# Designing a nanobody against a Pam3 gp18 domain protein

The target is the cyanophage baseplate Pam3 plug gp18 domain-containing protein.

Target sequence: MATIIPFNQSPTANFQFEATFDGKSYIVIVTWNLFGQRFYVNIYDTTGVLILSMPMIGSPDTKDISLTAGYFTTKLVYRVKSNNFEVI

Starting nanobody, numbered sequentially rather than by an antibody scheme: QVQLQESGGGLVQPGGSLRLSCAASGFTISDYTMGWFRQAPGKEREFVAASSASGRVKNYADSVKGRFTISTDNAKNTVYLQMNSLNSGDTAVYYCAANSDKDRVINEESEVNYWGQGTQVTVSS

Computed backbone of the complex, before any changes:
Amino acid sequence: MATIIPFNQSPTANFQFEATFDGKSYIVIVTWNLFGQRFYVNIYDTTGVLILSMPMIGSPDTKDISLTAGYFTTKLVYRVKSNNFEVI
Amino acid sequence: QVQLQESGGGLVQPGGSLRLSCAASGFTISDYTMGWFRQAPGKEREFVAASSASGRVKNYADSVKGRFTISTDNAKNTVYLQMNSLNSGDTAVYYCAANSDKDRVINEESEVNYWGQGTQVTVSS
Repeated sequence: MATIIPFNQSPTANFQFEATFDGKSYIVIVTWNLFGQRFYVNIYDTTGVLILSMPMIGSPDTKDISLTAGYFTTKLVYRVKSNNFEVI
Repeated sequence: QVQLQESGGGLVQPGGSLRLSCAASGFTISDYTMGWFRQAPGKEREFVAASSASGRVKNYADSVKGRFTISTDNAKNTVYLQMNSLNSGDTAVYYCAANSDKDRVINEESEVNYWGQGTQVTVSS
């Protein structure tokens, strides 16, 4: 069962949420990279240390392309059609 | 009948702390996503904080990050907002909010199914 987080852009702040990955809390921050003209997903631990940063690769509804693959067993997925993140 | 009842508001000095409570009746908070909004005089009601039903996802408004913490006590069917390091910009009526979609975190007003009556928080200069 997935927890759904609607993605909303703000002109004044980066989109951000807290999520539990593998039983611990992390901060997810979505940034717009002007140079590459795409969103990046950045995950920090609670002490402010960057754990991973990667392009916001979208998943179709039928497949989970996890943005946390290789780092966590908890999945973070961005669904293109619905414009939502999912924590699985 | 579904009800959300806020408490814990009041007058506080800058730098102070308050904990708001929202007791829910007529539904079980572990089946809902819960959140807090606030409205200052002459301003639009704005998102403050939200938590998924499981508590594994939490979202905070940029203006309160690091100062406010949302939490739940399922045994008391109550959601809390711990507010630290308060400043005059935090003066507002604070509303408890609930969405019946337990898997969708609240981050804007259009997602709210039920509202509380509000509790006043005043930070004196």

All structures and binding effects here come from computation, not from measurement.

## CDR3 and the target's N-terminal segment

Is the nanobody's D103P mutant better than the starting template, worse, or a tie? It is predicted to be far worse. In the template, D103 of CDR3 rests against target M1 and makes a backbone hydrogen bond with the backbone of target I4. The mutant has no reliable bound structure. Proline lacks an amide hydrogen and restricts the shape of the chain, so it probably suits this pairing with a target strand poorly. It also removes a negative charge.

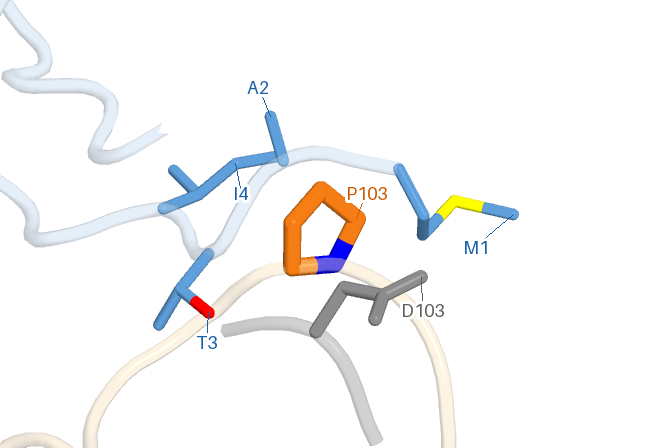
D103P overlaid on the template's pose near target M1, A2, T3 and I4, with the old side chain gray, the new one orange and target residues blue. Here and below, any dashes link polar atoms that lie close in one sampled model; a bond that most other predictions lack is treated as absent in the text.

How would S52L with D103W change the binder's engagement with the target? Predicted engagement weakens sharply. Binder S52, in CDR2, only grazes target T3, while D103 lies against target M1 and I4. With larger, hydrophobic side chains at both positions, the nanobody cannot be placed with confidence. Crowding is a plausible cause, but either swap could be responsible.

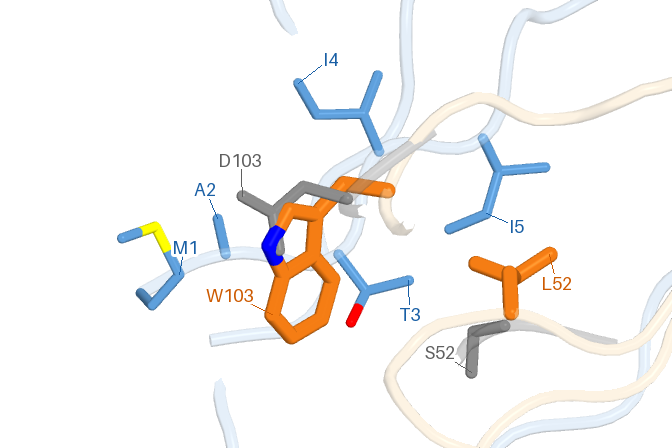
S52L and D103W overlaid on the template's pose, beside target M1, A2, T3, I4 and I5.

Does K102V with D103N cost us anything in binding? Yes, a great deal of predicted binding is lost. Binder K102 makes only glancing contact with target M1, and asparagine is close to D103 in size and could in principle keep its backbone bond to target I4. Even so, no dependable complex emerges. Each swap removes a charge, which hints that electrostatics matter to this loop or its fit.

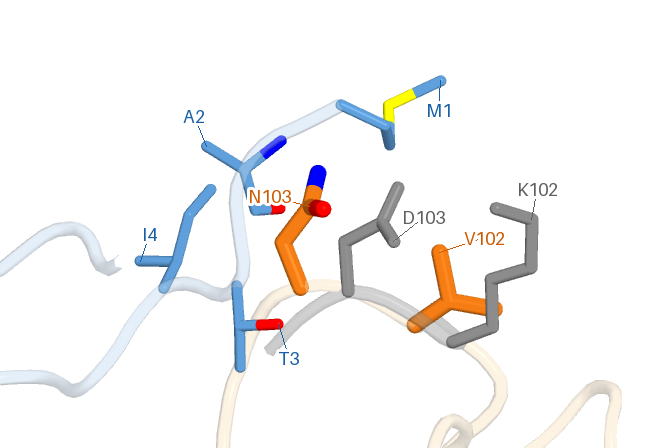
K102V and D103N superimposed on the template's pose, with target M1, A2, T3 and I4.

Does D103G with R104Y come out better, worse or level? Far worse, by prediction. In the template, D103 pairs with target I4 and R104 leans on target P6, whereas the mutant's position is uncertain. Glycine may loosen the loop, and tyrosine puts a rigid ring where a flexible, charged chain was. The two effects cannot be separated here.

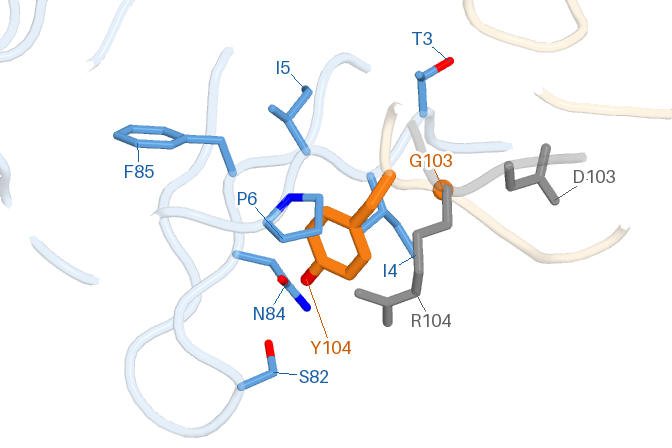
D103G and R104Y laid over the template's pose, among target T3, I4, I5, P6, S82, N84 and F85.

## Around target T20, P6 and M1

What would R56H do to engagement with the target? It leaves modelled engagement about the same. Binder R56, in CDR2, hydrogen bonds to target T3 and to the backbone of target M1 and V87, and also lies against V87. The shorter histidine gives up those contacts, keeps the backbone bonds to target T20 and settles against that residue. Arginine's long reach therefore seems dispensable. The template stays as it is.

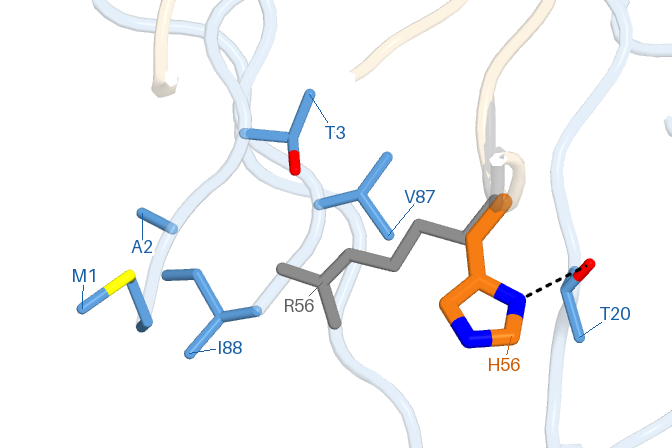
R56H with target M1, A2, T3, T20, V87 and I88.

Is there a binding cost to E111M? No, it gains predicted binding. Binder E111, in CDR3, scarcely reaches target P6, whereas methionine packs against it. A proline ring offers a nonpolar surface, which probably suits a flexible hydrophobic side chain better than a carboxylate that prefers to stay in water. E111M is carried forward into the template.

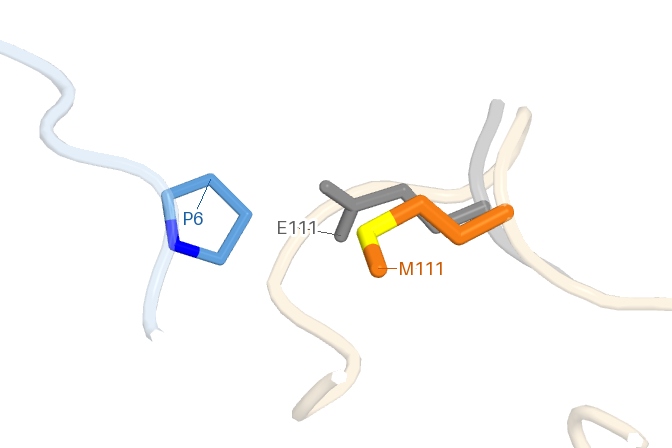
E111M beside target P6.

Against this new template, is N59S with D103E better, worse or a tie? The prediction is a tie. Binder N59 brushes target Q16 and F17, and serine brushes only Q16. Binder E103 keeps both the packing against target M1 and the backbone bond to target I4. Given the earlier swaps at 103, this suggests that an acidic side chain matters more than its exact length, although the contacts do not show why. Neither swap is kept.

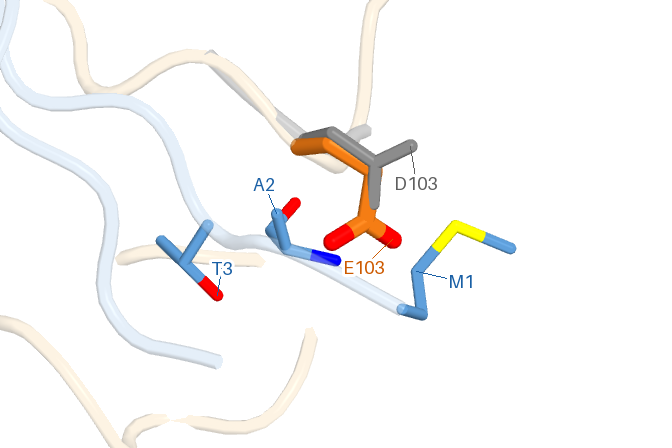
D103E beside target M1, A2 and T3.

## The strands carrying target T3, I4, I5 and V87

How would V57H with M111F alter engagement? It is expected to weaken greatly. Binder V57 nestles against target T3, I5 and V87, and M111 covers target P6. The mutant yields no trustworthy pose. Histidine is larger and more polar than valine, so it may be a poor match for that mostly hydrophobic patch, but the stiffer phenylalanine at 111 could also contribute.

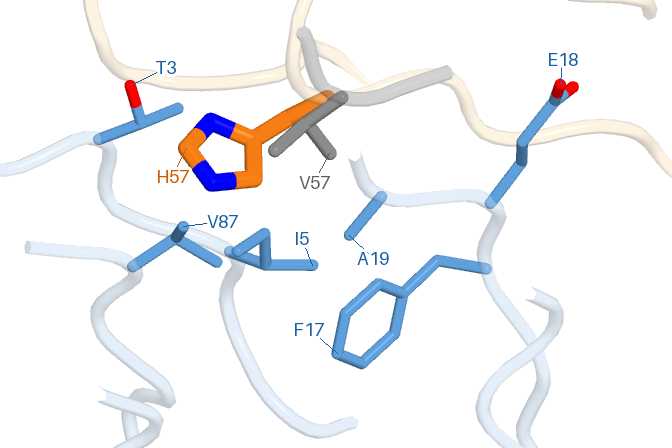
V57H overlaid on the template's pose, with target T3, I5, F17, E18, A19 and V87.

Do we give up any binding with S52N and V57H together? Yes, the computed loss is large. This time M111 is intact, and the accompanying swap is at a serine that only skims target T3. The nanobody again lacks a convincing placement. Suspicion falls on the shared V57H, which replaces the valine seated on target T3, I5 and V87, though it is not tested alone.

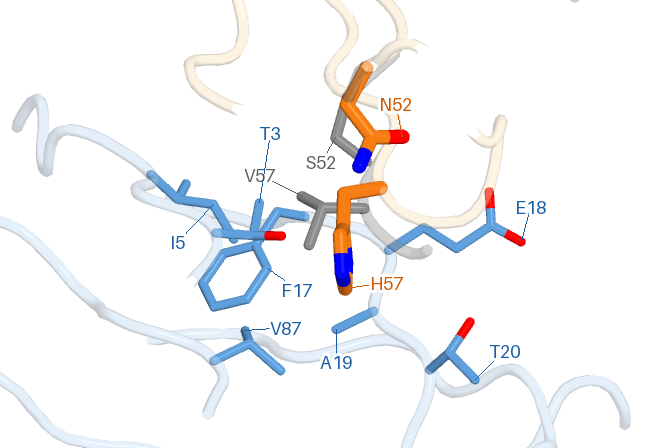
S52N and V57H with target T3, I5, F17, E18, A19, T20 and V87.

Would you call V105Y better, worse or a tie? It is predicted to be much worse. Binder V105 pairs its backbone with that of target I4, and with tyrosine there the bound arrangement becomes uncertain. A residue that binds through its backbone can still depend on its side chain. Compact, branched valine favors an extended strand, and a large aromatic ring may lack room or disturb the loop.

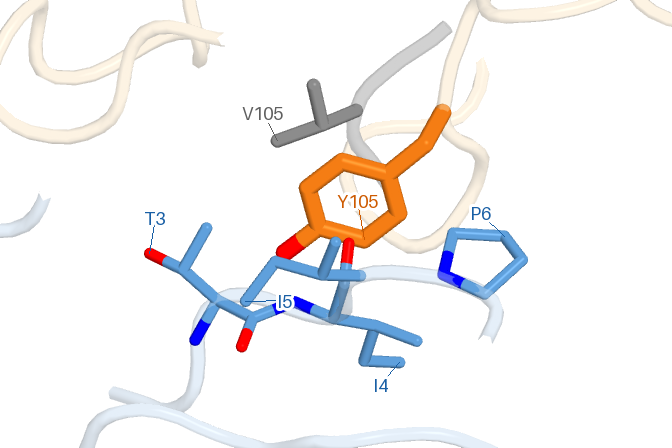
V105Y superimposed on the template's pose, along target T3, I4, I5 and P6.

How does engagement respond to R56K with V57Y? It falls steeply in the prediction. In the template, R56 reaches target M1, T3, T20 and V87, while V57 sits on target T3, I5 and V87. No reliable mutant complex is available for comparison. Since position 56 has already tolerated histidine, tyrosine's bulk at 57 is the likelier problem, but that does not clear lysine.

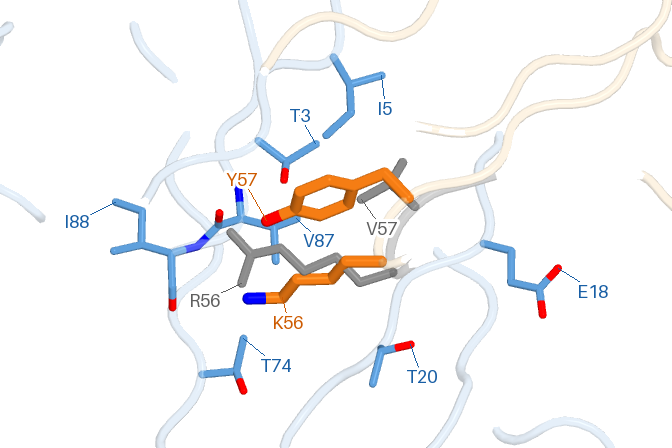
R56K and V57Y laid over the template's pose, with target T3, I5, E18, T20, T74, V87 and I88.

Does R56F with D103W cost any binding? Yes, predicted binding drops heavily. These swaps put aromatic rings at positions that pair with target backbone, 56 with target T20 and 103 with target I4, and the mutant cannot be confidently positioned. D103W also appears in an earlier large loss, consistent with a preference for an acid there. The effect of phenylalanine itself remains unknown.

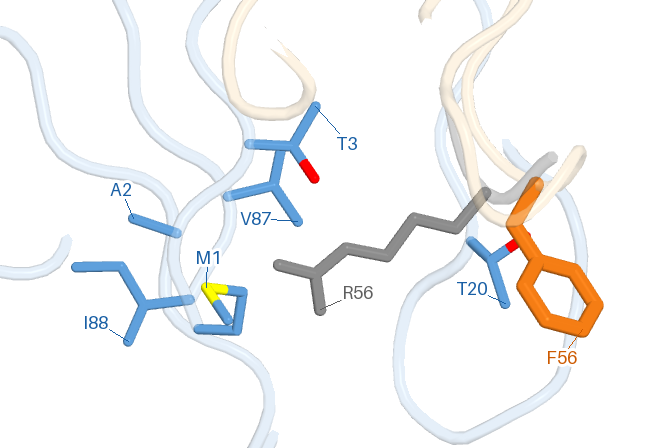
R56F overlaid on the template's pose, near target M1, A2, T3, T20, V87 and I88.

## CDR2 beside target T3 and F15 to T20

Is S52T an improvement, a setback or a tie? It is a predicted setback. Threonine, like serine, makes only marginal contact with target T3. The differences appear nearby, where binder V57 loses its packing against target V87 and binder R56 picks up target I88. The added methyl group may nudge CDR2 out of its preferred seat, showing how a small swap can act through its neighbors.

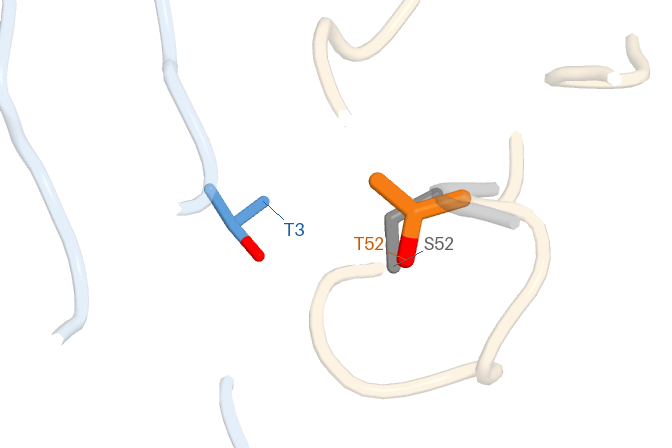
S52T beside target T3.

How would R56H with N59M change engagement? It strengthens predicted engagement. As before, H56 trades arginine's distant contacts for packing against target T20 and preserves the backbone pairing there. Where N59 only brushed target Q16 and F17, M59 packs against target F15 and F17, aromatic residues well suited to a pliable, nonpolar partner.

Because R56H alone tied on the starting design, methionine is the more likely source of the gain, though the swaps may cooperate. Both join E111M in the template.

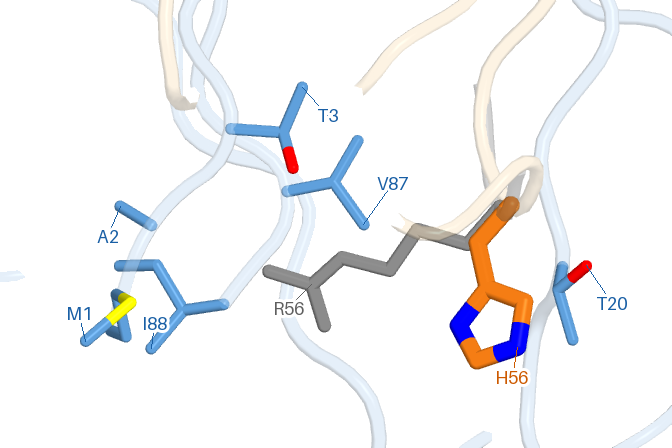
R56H among target M1, A2, T3, T20, V87 and I88.

## Both loops along target M1 to N8

Does R104K carry a price in binding? No, predicted binding holds about level. In the current template, binder R104 lies against target I4, and lysine contacts both I4 and P6 of the target. Each side chain has a long hydrocarbon stem with a positive tip, which probably lets one stand in for the other. The template keeps arginine.

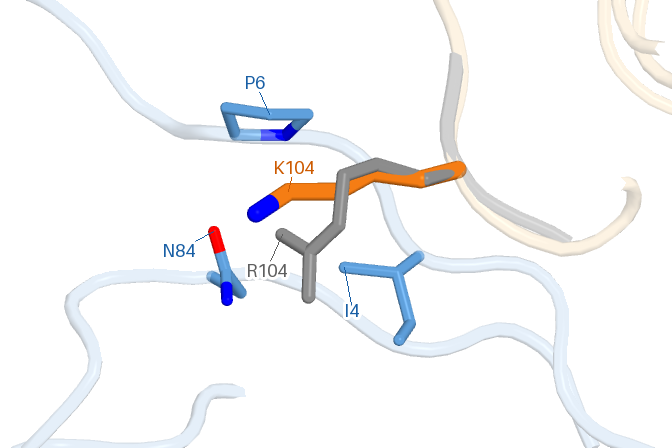
R104K with target I4, P6 and N84.

Is V57M with K102I better, worse or even? It is computed to be far worse. Binder V57 now touches target T3, I5, A19 and V87, and K102 rests on target M1. The mutant has no well-defined binding pose. Methionine is nonpolar, so hydrophobicity alone may not be enough at 57, where every replacement tried is larger than valine. However, a branched, uncharged residue at 102 also features in the earlier K102V mutant and could share the blame.

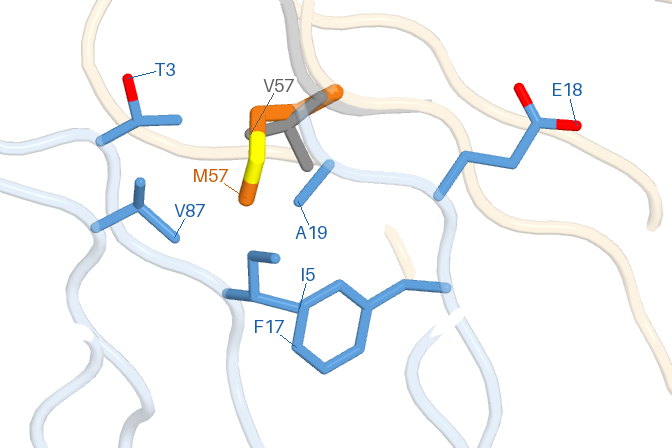
V57M with target T3, I5, F17, E18, A19 and V87.

What happens to engagement with I106G and N107L? It is predicted to weaken. Binder N107 packs against target P6 and hydrogen bonds to its backbone. Leucine's side chain cannot make that bond and finds no lasting contact. Binder I106 has no consistent target contact, and glycine there only skims target I4 and P6.

The changes also spread. Binder R104 loses its packing with target I4, M111 with target P6, and M59 with target F17, while K58 gains target E18 and M59 gains target I5. A lost hydrogen bond, a looser loop or both may shift the whole interface.

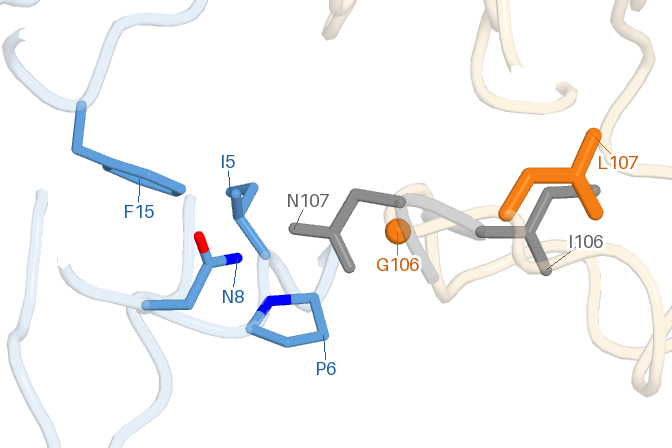
I106G and N107L with target I5, P6, N8 and F15.

Does R104G cost us anything? Yes, the predicted loss of binding is large. Arginine packs against target I4, whereas glycine hardly meets target T3 and I4. Since lysine is tolerated, the likely requirement is a long side chain that covers this surface. Losing the positive charge or making CDR3 more flexible may add to the damage.

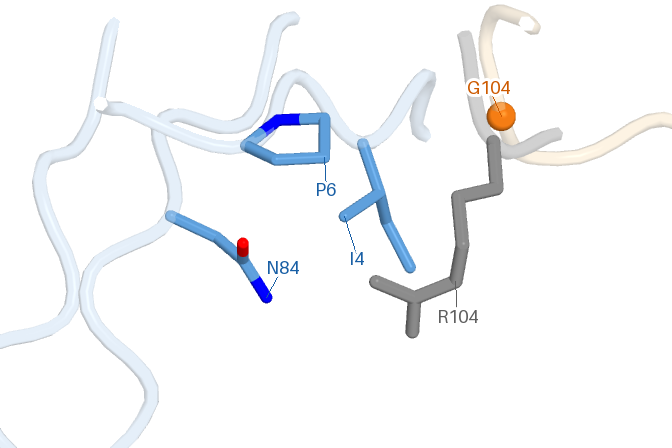
R104G with target I4, P6 and N84.

Is S52D with K102R better, worse or a tie? It is a tie in the prediction. Unlike the lightly touching serine, binder D52 hydrogen bonds to target T3 and packs against it. Meanwhile, R102 does not maintain the contact that K102 makes with target M1. A gain and a loss may cancel, or both may matter little. Neither swap is adopted.

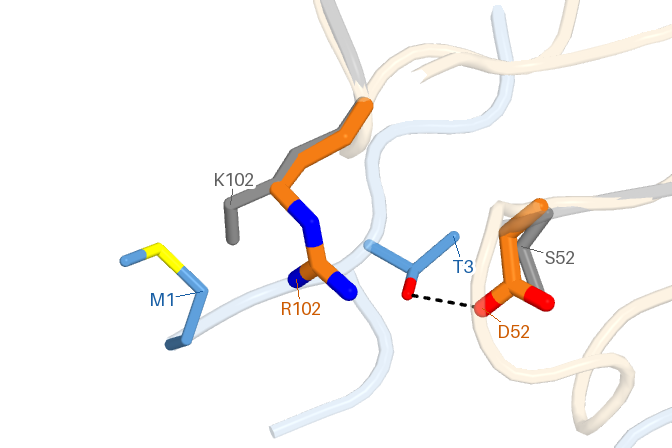
S52D and K102R with target M1 and T3.

## The whole interface

The best design overall carries R56H, N59M and E111M. It is predicted to bind far better than the starting nanobody, and its interface is modelled with confidence.

Final sequence: QVQLQESGGGLVQPGGSLRLSCAASGFTISDYTMGWFRQAPGKEREFVAASSASGHVKMYADSVKGRFTISTDNAKNTVYLQMNSLNSGDTAVYYCAANSDKDRVINEESMVNYWGQGTQVTVSS

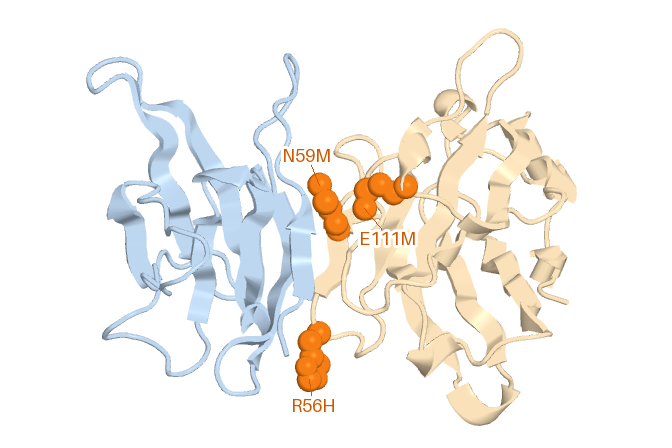
The whole final complex, with the target pale blue, the binder pale orange and the side chains from R56H, N59M and E111M as orange spheres.

The predictions favor a binder that pairs backbone to backbone with the target's strands. In CDR3, D103 and V105 pair with target I4. In CDR2, H56 pairs with target T20 and K58 with target E18. Around this core, binder N107 hydrogen bonds to the backbone of target P6, E108 to target N8 and framework K65 to target Q16, while binder D62 rests on target A13 and K102 on target M1.

The favored side chains are compact valines at binder positions 57 and 105, an acid at 103, and arginine or lysine at 104. Position 56 accepts histidine or arginine. The predicted gains come with methionines that reach nonpolar target surface, at 111 against target P6 and, alongside H56, at 59 against target F15 and F17.

The predictions argue against proline at 103, glycine at 104, tyrosine at 105 and threonine at 52, each tested alone. With less certainty, because the evidence comes from paired swaps, they also discourage enlarging V57, putting other uncharged residues at 103, and giving up I106 and N107 together.